The target was the MOSC domain-containing protein from Prosthecobacter, possibly a single domain of it.

Target sequence: MPVLEAIYIAPARGQPMQRVERVVAMAGQGLVGDRYAAGLGYYSGRYDCEVTLIEAEVLESVAGEDHLPVLEGQHRRNLVTRGLDLRSLQGQRLKIGEVLLEYHRPRPPCDYLQRITQPGMTKALGRGAGIGMRVICGGLLREGMVINVEETASFTRWLP

Starting nanobody, numbered sequentially along the chain: QVQLAETGGGLVQPGGARTLSCAASESISNFEIMGWYRQAPGKPRELVAEITSLGSTDYGDSLKGRFTISRDNAANTVNLQMNNLAPEDTALYYCNAARYTAGLQKEYWGQGTQVTVSS

Backbone model:
């Protein structure tokens, strides 16, 4: 079944991503200790997501087939998933423990990622560079947690 | 530095109950996550329960329902209520705390308290 394989945070833009075994997710903000949550007072047309996700399968392909160093957070995404097709999640939510995430948008590789990594990184990641999500309900995230896919409309007030 | 002290361990009969308490040398409100881990002889350390500063919890597999974690800000403790104890619950129980300092997640561990469920 789909699982949360790894968690990475960085305290500021340009700082290395650090792998952590668990982290607190905060509704409307992101992950405590991460650069997205640290920018809470900065509202913008920057269109940044609260949390970013990437597939472990994509990272393994890039590392093995393109020989790029991506397995230790160089991808600069927060959550590494396994067994889940992230591109199919438009209009859906993920439940991970008590945390509820909602699909926001695709996250193509950005110019910054290319500048701080190796040539070819942007091309190798391609459409597999991940997605951004919003934190709807906060809570604890831990490596190894099962990911449940939920449809947004199924939890409406239609249910008693 | 930060010190965590566990109390409440000891011998207990199968089916019994026990509460473990973890006290910290500073306010428990300074930690984003506090919790309990355990390690039985010859086994890896495993999660028992964790609680965030906002009250969100996570439990080890099959422990939810029998074990309950709580924060007591007035007593400055994090408590683990264990019910229906069985011999497989015999282990050294550790308090754990984590927070973000200077852009890093830091962890702190207690020395542990032994819980032994005798058959």
């Amino acid at each position: 079944m789909p699982v949360l394989e790894a968690i990475y945070i960085a305290p500021a833009r340009g700082q290395p991503m650090q792998r952590v075994e668990r982290v607190v997710a905060m509704a409307g903000q992101g992950l405590v200790g991460d650069r997205y949550a640290a920018g809470l007072g900065y509202y913008s047309g920057r269109y940044d997501c609260e949390v970013t996700l990437i597939e472990a399968e994509v990272l393994e392909s890039v590392a093995g087939e393109d020989h790029l160093p991506v397995l230790e957070g160089q991808h600069r995404r927060n959550l590494v998933t396994r067994g889940l097709d992230l591109r199919s999640l438009q209009g859906q939510r993920l439940k991970i423990g008590e945390v509820l995430l909602e699909y926001h948008r695709p996250r193509p590789p950005c110019d910054y990622l290319q500048r701080i990594t190796q040539p070819g990184m942007t091309k190798a990641l391609g459409r597999g560079a991940g997605i951004g999500m919003r934190v709807i309900c906060g809570g604890l995230l831990r490596e190894g947690m099962v990911i449940n896919v939920e449809e947004t409309a199924s939890f409406t007030r239609w249910l008693p | 530095q930060v010190q965590l002290a566990e109390t409440g361990g000891g011998l207990v009969q199968p089916g019994g109950a026990r509460t473990l308490s973890c006290a910290a040398s500073e306010s428990i409100s300074n930690f984003e996550i506090m919790g309990w881990y355990r390690q039985a002889p010859g086994k890896p350390r495993e999660l028992v329960a964790e609680i965030t500063s906002l009250g969100s919890t996570d439990y080890g597999d099959s422990l939810k329902g029998r074990f309950t974690i709580s924060r007591d800000n007035a007593a400055n403790t994090v408590n683990l209520q264990m019910n229906n104890l069985a011999p497989e619950d015999t282990a050294l129980y550790y308090c754990n705390a984590a927070r973000y300092t200077a852009g890093l997640q830091k962890e702190y561990w207690g020395q542990g308290t032994q819980v032994t469920v005798s058959s």

None of these binders was made or assayed, and all structures and binding effects are computational predictions.

## Variant 1

The binder substitutions E to Y at position 32 and T to A at 57 were predicted to diminish binding greatly. In CDR1, E32 had rested against target V32, while T57 in CDR2 had grazed target E98. The variant could not be placed reliably on the target, leaving the cause unresolved.

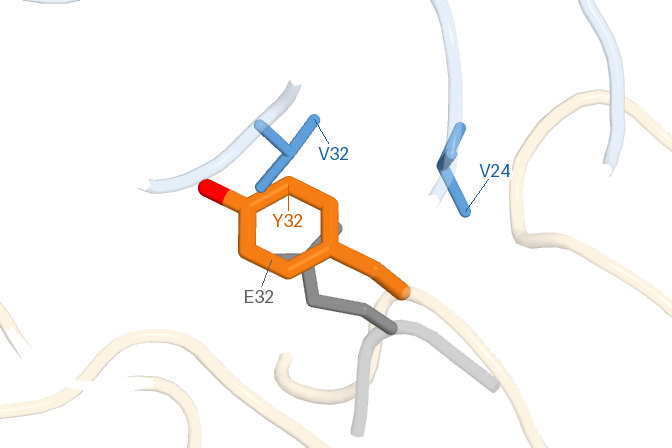
E to Y at 32 near target V24 and V32, with the old side chain gray, the new one orange and target residues blue. Here and below, any dashes link polar atoms that lie close in one sampled model; the text follows the consensus of the predictions, so the two can differ.

## Variant 2

With S to G at position 56 and T to R at 57, predicted binding was sharply reduced. Binder S56 had hydrogen-bonded to target E98 and the L140 backbone and lain against G139. Glycine removed its hydroxyl, and although arginine might have paired with E98, no dependable complex emerged.

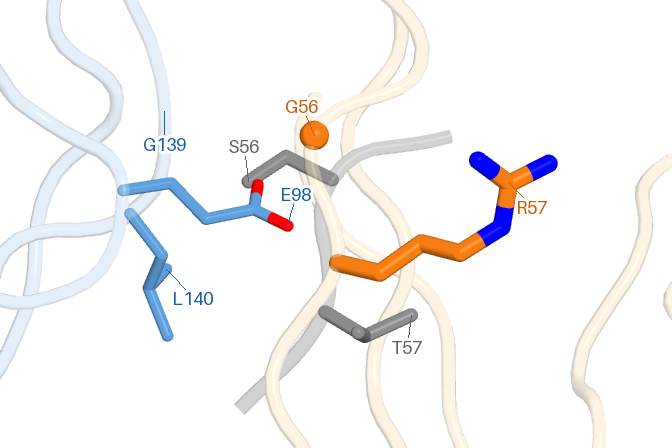
S to G at 56 and T to R at 57, with target E98, G139 and L140.

## Variant 3

Combining I to Y at position 33, T to K at 57 and E to Y at 107 gave what was expected to be a much weaker binder. Binder I33 had covered target V24 and L140, and E107 in CDR3 had formed a salt bridge with target R22. Crowding of the hydrophobic patch and loss of the charge pair were plausible causes, but the binding mode was uncertain.

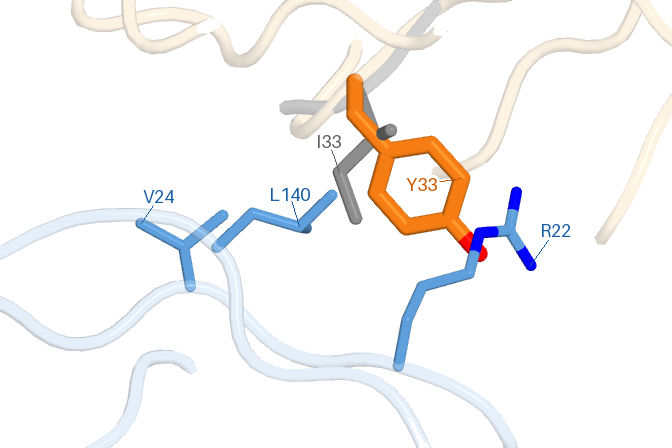
I to Y at 33, overlaid on the earlier pose, with target R22, V24 and L140.

## Variant 4

Predicted binding fell steeply with T to Y at position 57 and A to Q at 98. The original residues had only brushed target E98 and R22, respectively. The larger side chains may have lacked room, though no trustworthy model showed this.

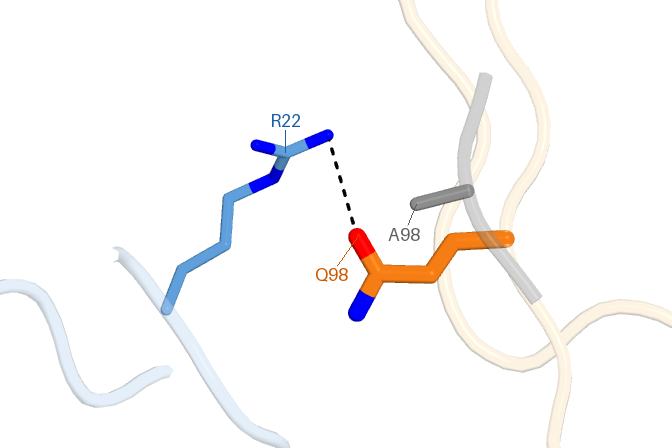
A to Q at 98 beside target R22.

## Variant 5

S to G at position 56, together with Q to A at 105, was predicted to diminish binding. Binder Q105 had contacted target V20 and hydrogen-bonded to the R22 backbone. Alanine merely skimmed target Q18, and G56 kept only a faint contact with target E98. New hydrogen bonds, from binder T57 to E98 and binder Y100 to the R22 backbone, apparently did not compensate.

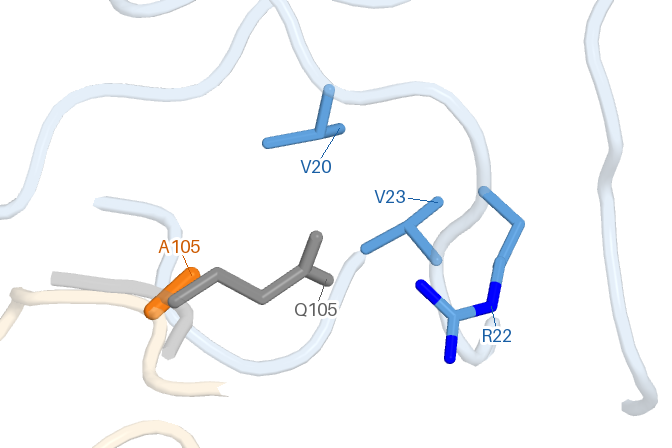
Q to A at 105, with target V20, R22 and V23.

## Variant 6

The variant carrying I to V at position 33, S to H at 56 and T to S at 57 was expected to be a far weaker binder. Valine offered less surface to target V24 and L140, and histidine put a ring where serine had fitted against target G139. With no credible placement, these effects could not be separated.

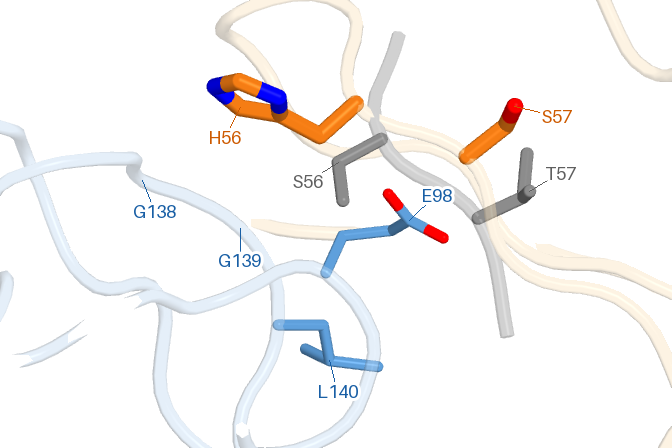
S to H at 56 and T to S at 57, with target E98, G139 and L140.

## Variant 7

After T to G at position 52 and S to R at 56, predicted binding was greatly reduced. Glycine removed a CDR2 side chain that had leaned on target V24 and L140, while arginine may have been too bulky beside target G139. The complex could not be modelled with confidence.

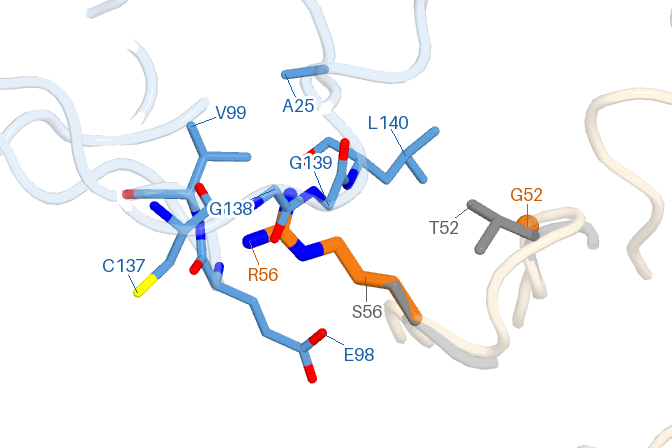
T to G at 52 and S to R at 56, overlaid on the earlier pose, near target E98, G139 and L140.

## Variant 8

Three CDR3 substitutions, N to D at position 96, Y to L at 100 and G to A at 103, were predicted to diminish binding severely. Binder N96 had hydrogen-bonded to target R22, and G103 had lain lightly against target P11 and Q18. Y100 had contacted target I9, V32 and G33 and hydrogen-bonded to the V32 backbone. Leucine lacked its ring and hydroxyl, a possible reason why no clear binding mode was found.

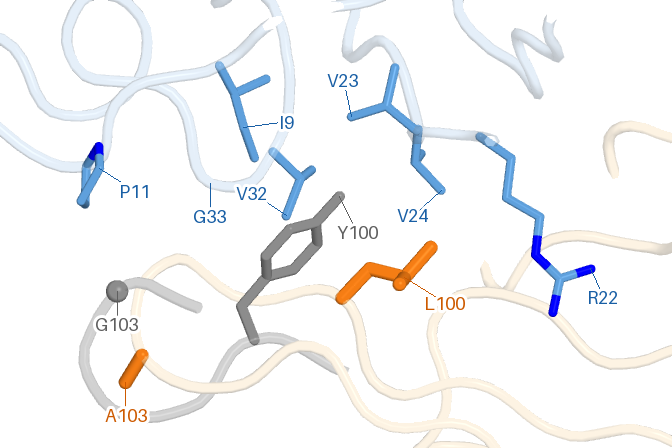
Y to L at 100 and G to A at 103, with target I9, P11, V32 and G33.

## Variant 9

Q to V at position 105 was predicted to boost binding, and this variant became the working design. Valine gave up the hydrogen bond to the target R22 backbone and met V20 only lightly. Binder Y100 now bonded to that backbone and pressed against target V23, while binder E50 and D58 lost nonpolar contact with R22 and L140, respectively.

The shorter side chain may have let Y100 settle more favorably. However, the same Y100 bond had appeared in variant 5, so it did not ensure a gain.

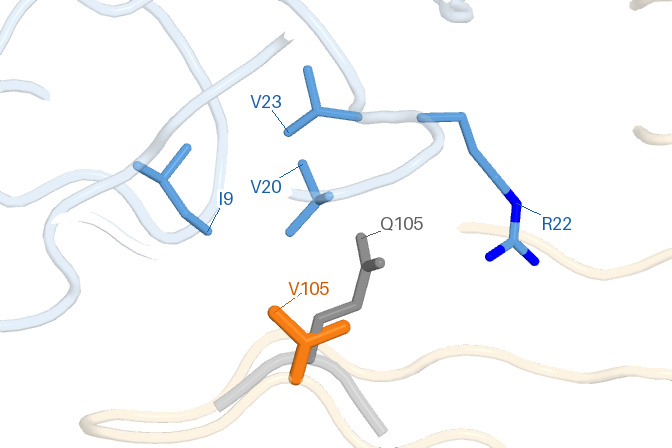
Q to V at 105, with target V20, R22 and V23.

## Variant 10

Predicted binding was markedly reduced by G to T at position 103 alone. Glycine had grazed target P11 and Q18. The threonine backbone gained a hydrogen bond to Q18, and binder E50 regained close contact with target R22, so the contacts did not explain the loss. The loop may have needed glycine's conformational freedom.

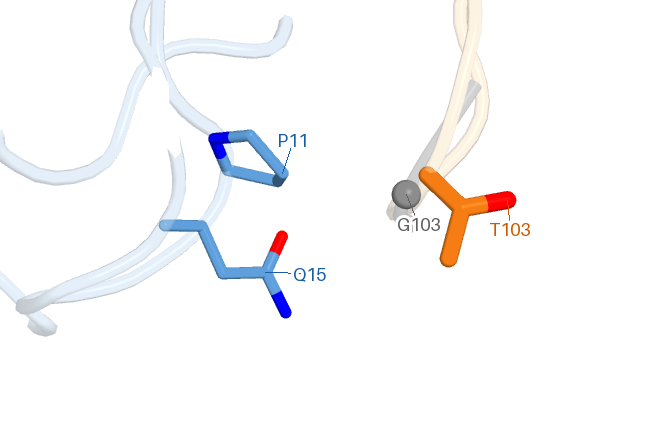
G to T at 103 near target P11 and Q15.

## Variant 11

With S to A at position 56, A to P at 102 and E to D at 107, predicted binding was improved, and all three were carried forward. Binder A56 stayed against target G139 without serine's hydrogen bonds, suggesting that these were dispensable. D107 preserved the salt bridge to target R22. P102 made a light new contact with target P11 and may have stiffened CDR3, but no single substitution could be credited.

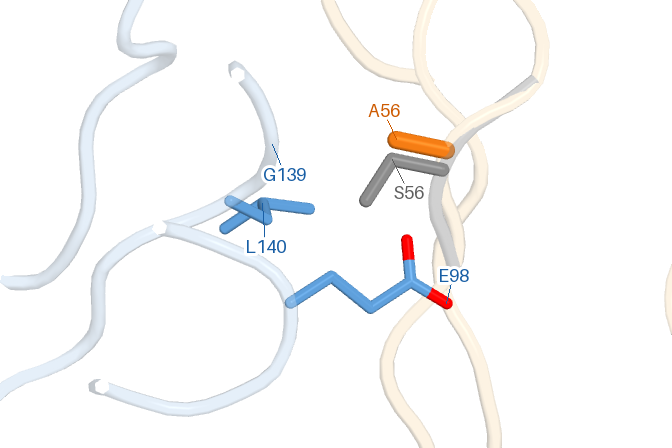
S to A at 56, with target E98, G139 and L140.

## Variant 12

D to S at position 58 and N to S at 96 produced what was expected to be a much weaker binder. Binder D58 had formed a salt bridge with target R142, and N96 a hydrogen bond with target R22. The variant had no reliable placement, perhaps because contacts with both arginines were disturbed at once.

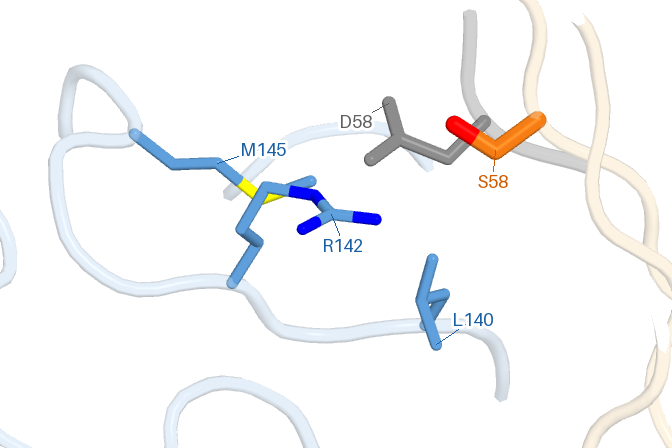
D to S at 58, with target L140, R142 and M145.

## Variant 13

A large reduction in predicted binding followed I to M at position 33, D to E at 58 and A to G at 98. Binder E58 kept the salt bridge to target R142, and G98 still brushed target R22. Methionine, however, left target V24 and L140 for R22 and V23, and binder A56 lost target G139. Loosening of this patch may have outweighed new contacts made by binder E50, E58 and Y100.

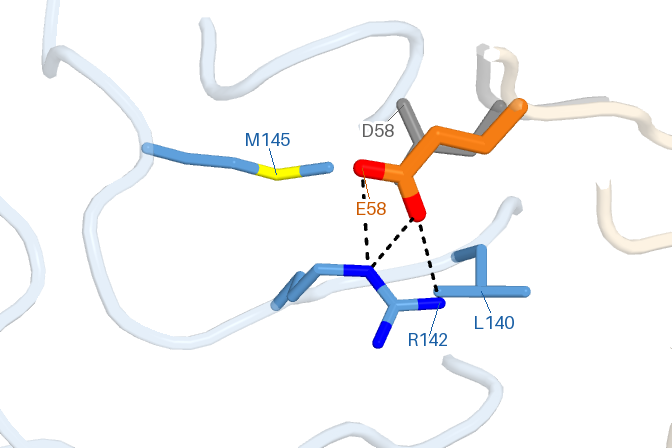
D to E at 58, with target L140, R142 and M145.

## Variant 14

E to Y at position 50, paired with Y to I at 100, was predicted to diminish binding drastically. Binder E50 had formed salt bridges with both target R22 and R142, which neutral tyrosine could not do. Isoleucine lacked the hydroxyl and ring of Y100, which had engaged the target R22 backbone, V23 and V32. Either loss could explain the lack of a convincing complex.

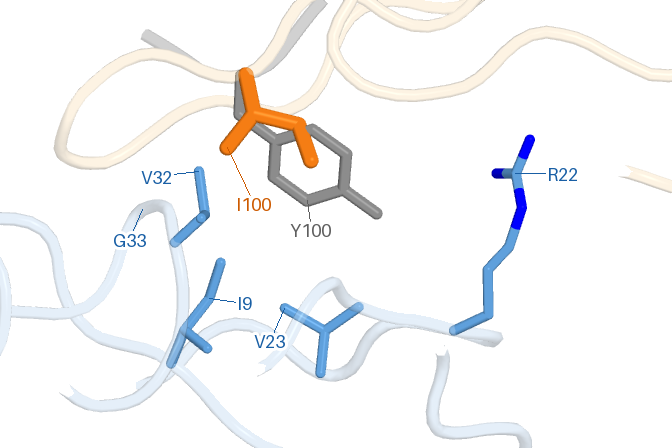
Y to I at 100, overlaid on the earlier pose, with target R22, V23 and V32.

## Variant 15

On its own, D to S at position 58 was expected to give a weaker binder. Serine lost the salt bridge to target R142 and barely reached L140 and M145, although binder E50 gained contact with L140. This pointed to a useful charge pair, and the larger drop in variant 12 suggested that binder N96 also mattered.

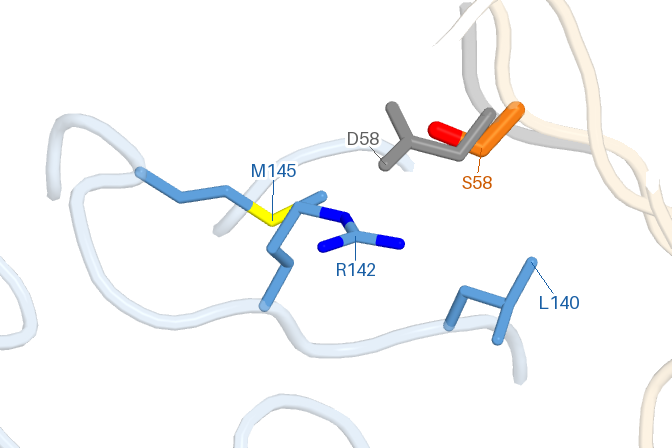
D to S at 58, with target L140, R142 and M145.

## Variant 16

Predicted binding was heavily reduced with L to I at position 54, T to A at 57 and N to G at 96. Binder L54 and T57 had made only marginal contacts, with target M26 and E98. Losing the N96 hydrogen bond to target R22 was a plausible cause, but the modelled complex was too uncertain to tell.

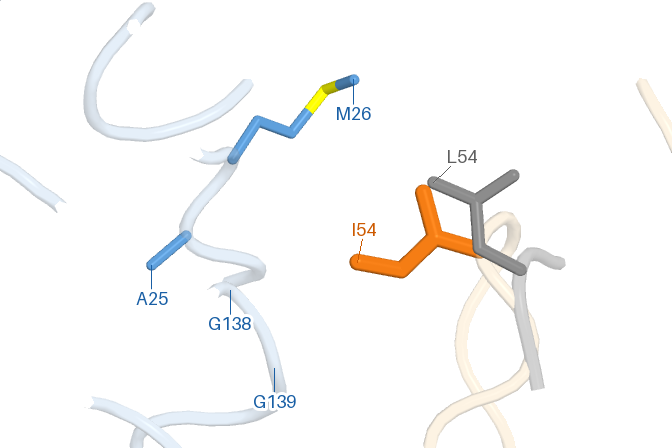
L to I at 54 near target A25, M26 and G139.

## Variant 17

L to G at position 54 and K to T at 106 were predicted to boost binding, and both entered the working design. Binder L54 had skimmed target M26, whereas G54 and both residues at 106 made no persistent contact. The contacts therefore offered no explanation, though glycine may have eased the CDR2 turn.

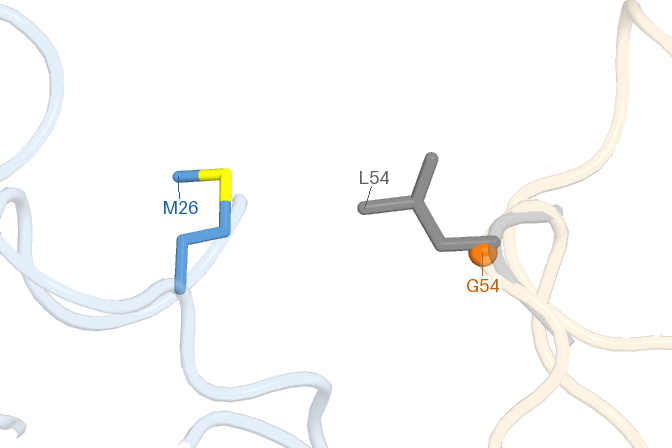
L to G at 54 beside target M26.

## Variant 18

With A to R at position 56, Y to W at 100 and G to Y at 103, the variant was expected to be a far weaker binder. Binder A56 had sat against target G139, Y100 against target V23 and V32, and the G103 backbone had by now hydrogen-bonded to that of target G33. Added bulk at these close contacts may have prevented a well-defined complex.

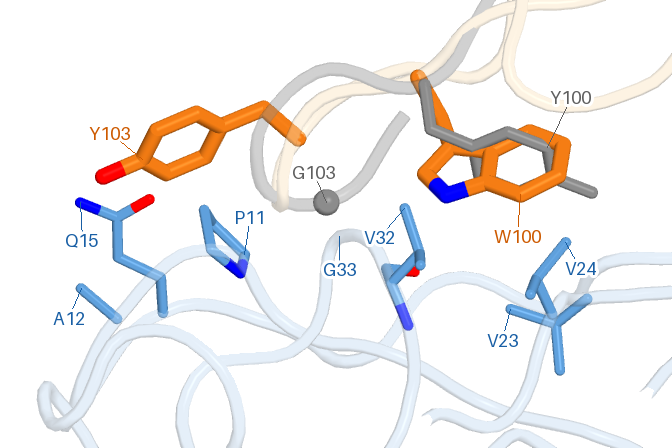
Y to W at 100 and G to Y at 103, overlaid on the earlier pose, with target P11, V23, V32 and G33.

## Final design

Variant 17 was the best design overall, with predicted binding greatly improved over the start and a confidently modelled interface. It carried G54, A56, P102, V105, T106 and D107.

Final sequence: QVQLAETGGGLVQPGGARTLSCAASESISNFEIMGWYRQAPGKPRELVAEITSGGATDYGDSLKGRFTISRDNAANTVNLQMNNLAPEDTALYYCNAARYTPGLVTDYWGQGTQVTVSS

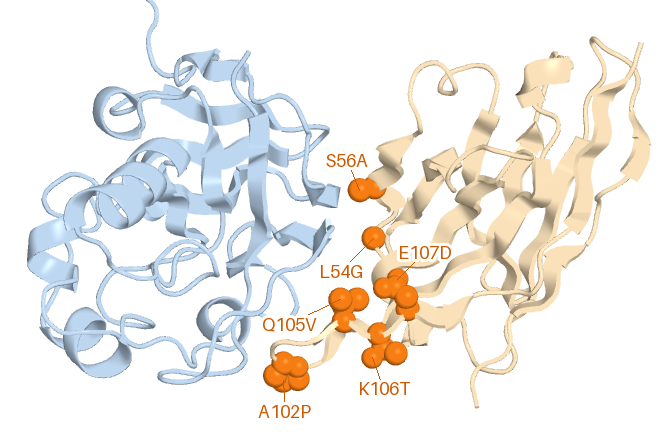
The final complex, with the target pale blue, the binder pale orange and side chains differing from the start as orange spheres.

The predictions favored acidic and polar partners for target R22 and R142. Binder E50 bridged both, D58 paired with R142, and D107 and N96 engaged R22. They also favored compact side chains, binder I33 and T52, over target V24 and L140, and a small residue at 56 against target G139. In CDR3, the preferred arrangement had Y100 bonded to the target R22 backbone and lying on V23 and V32, with V105 by target V20, P102 by target P11 and glycine at 103.

The clearest substitutions to avoid were threonine at 103 and serine at 58, each unfavorable alone. Bulky residues at 56 and replacements at 33, 57, 96 or 100 always accompanied reduced predicted binding, but were examined only alongside other substitutions.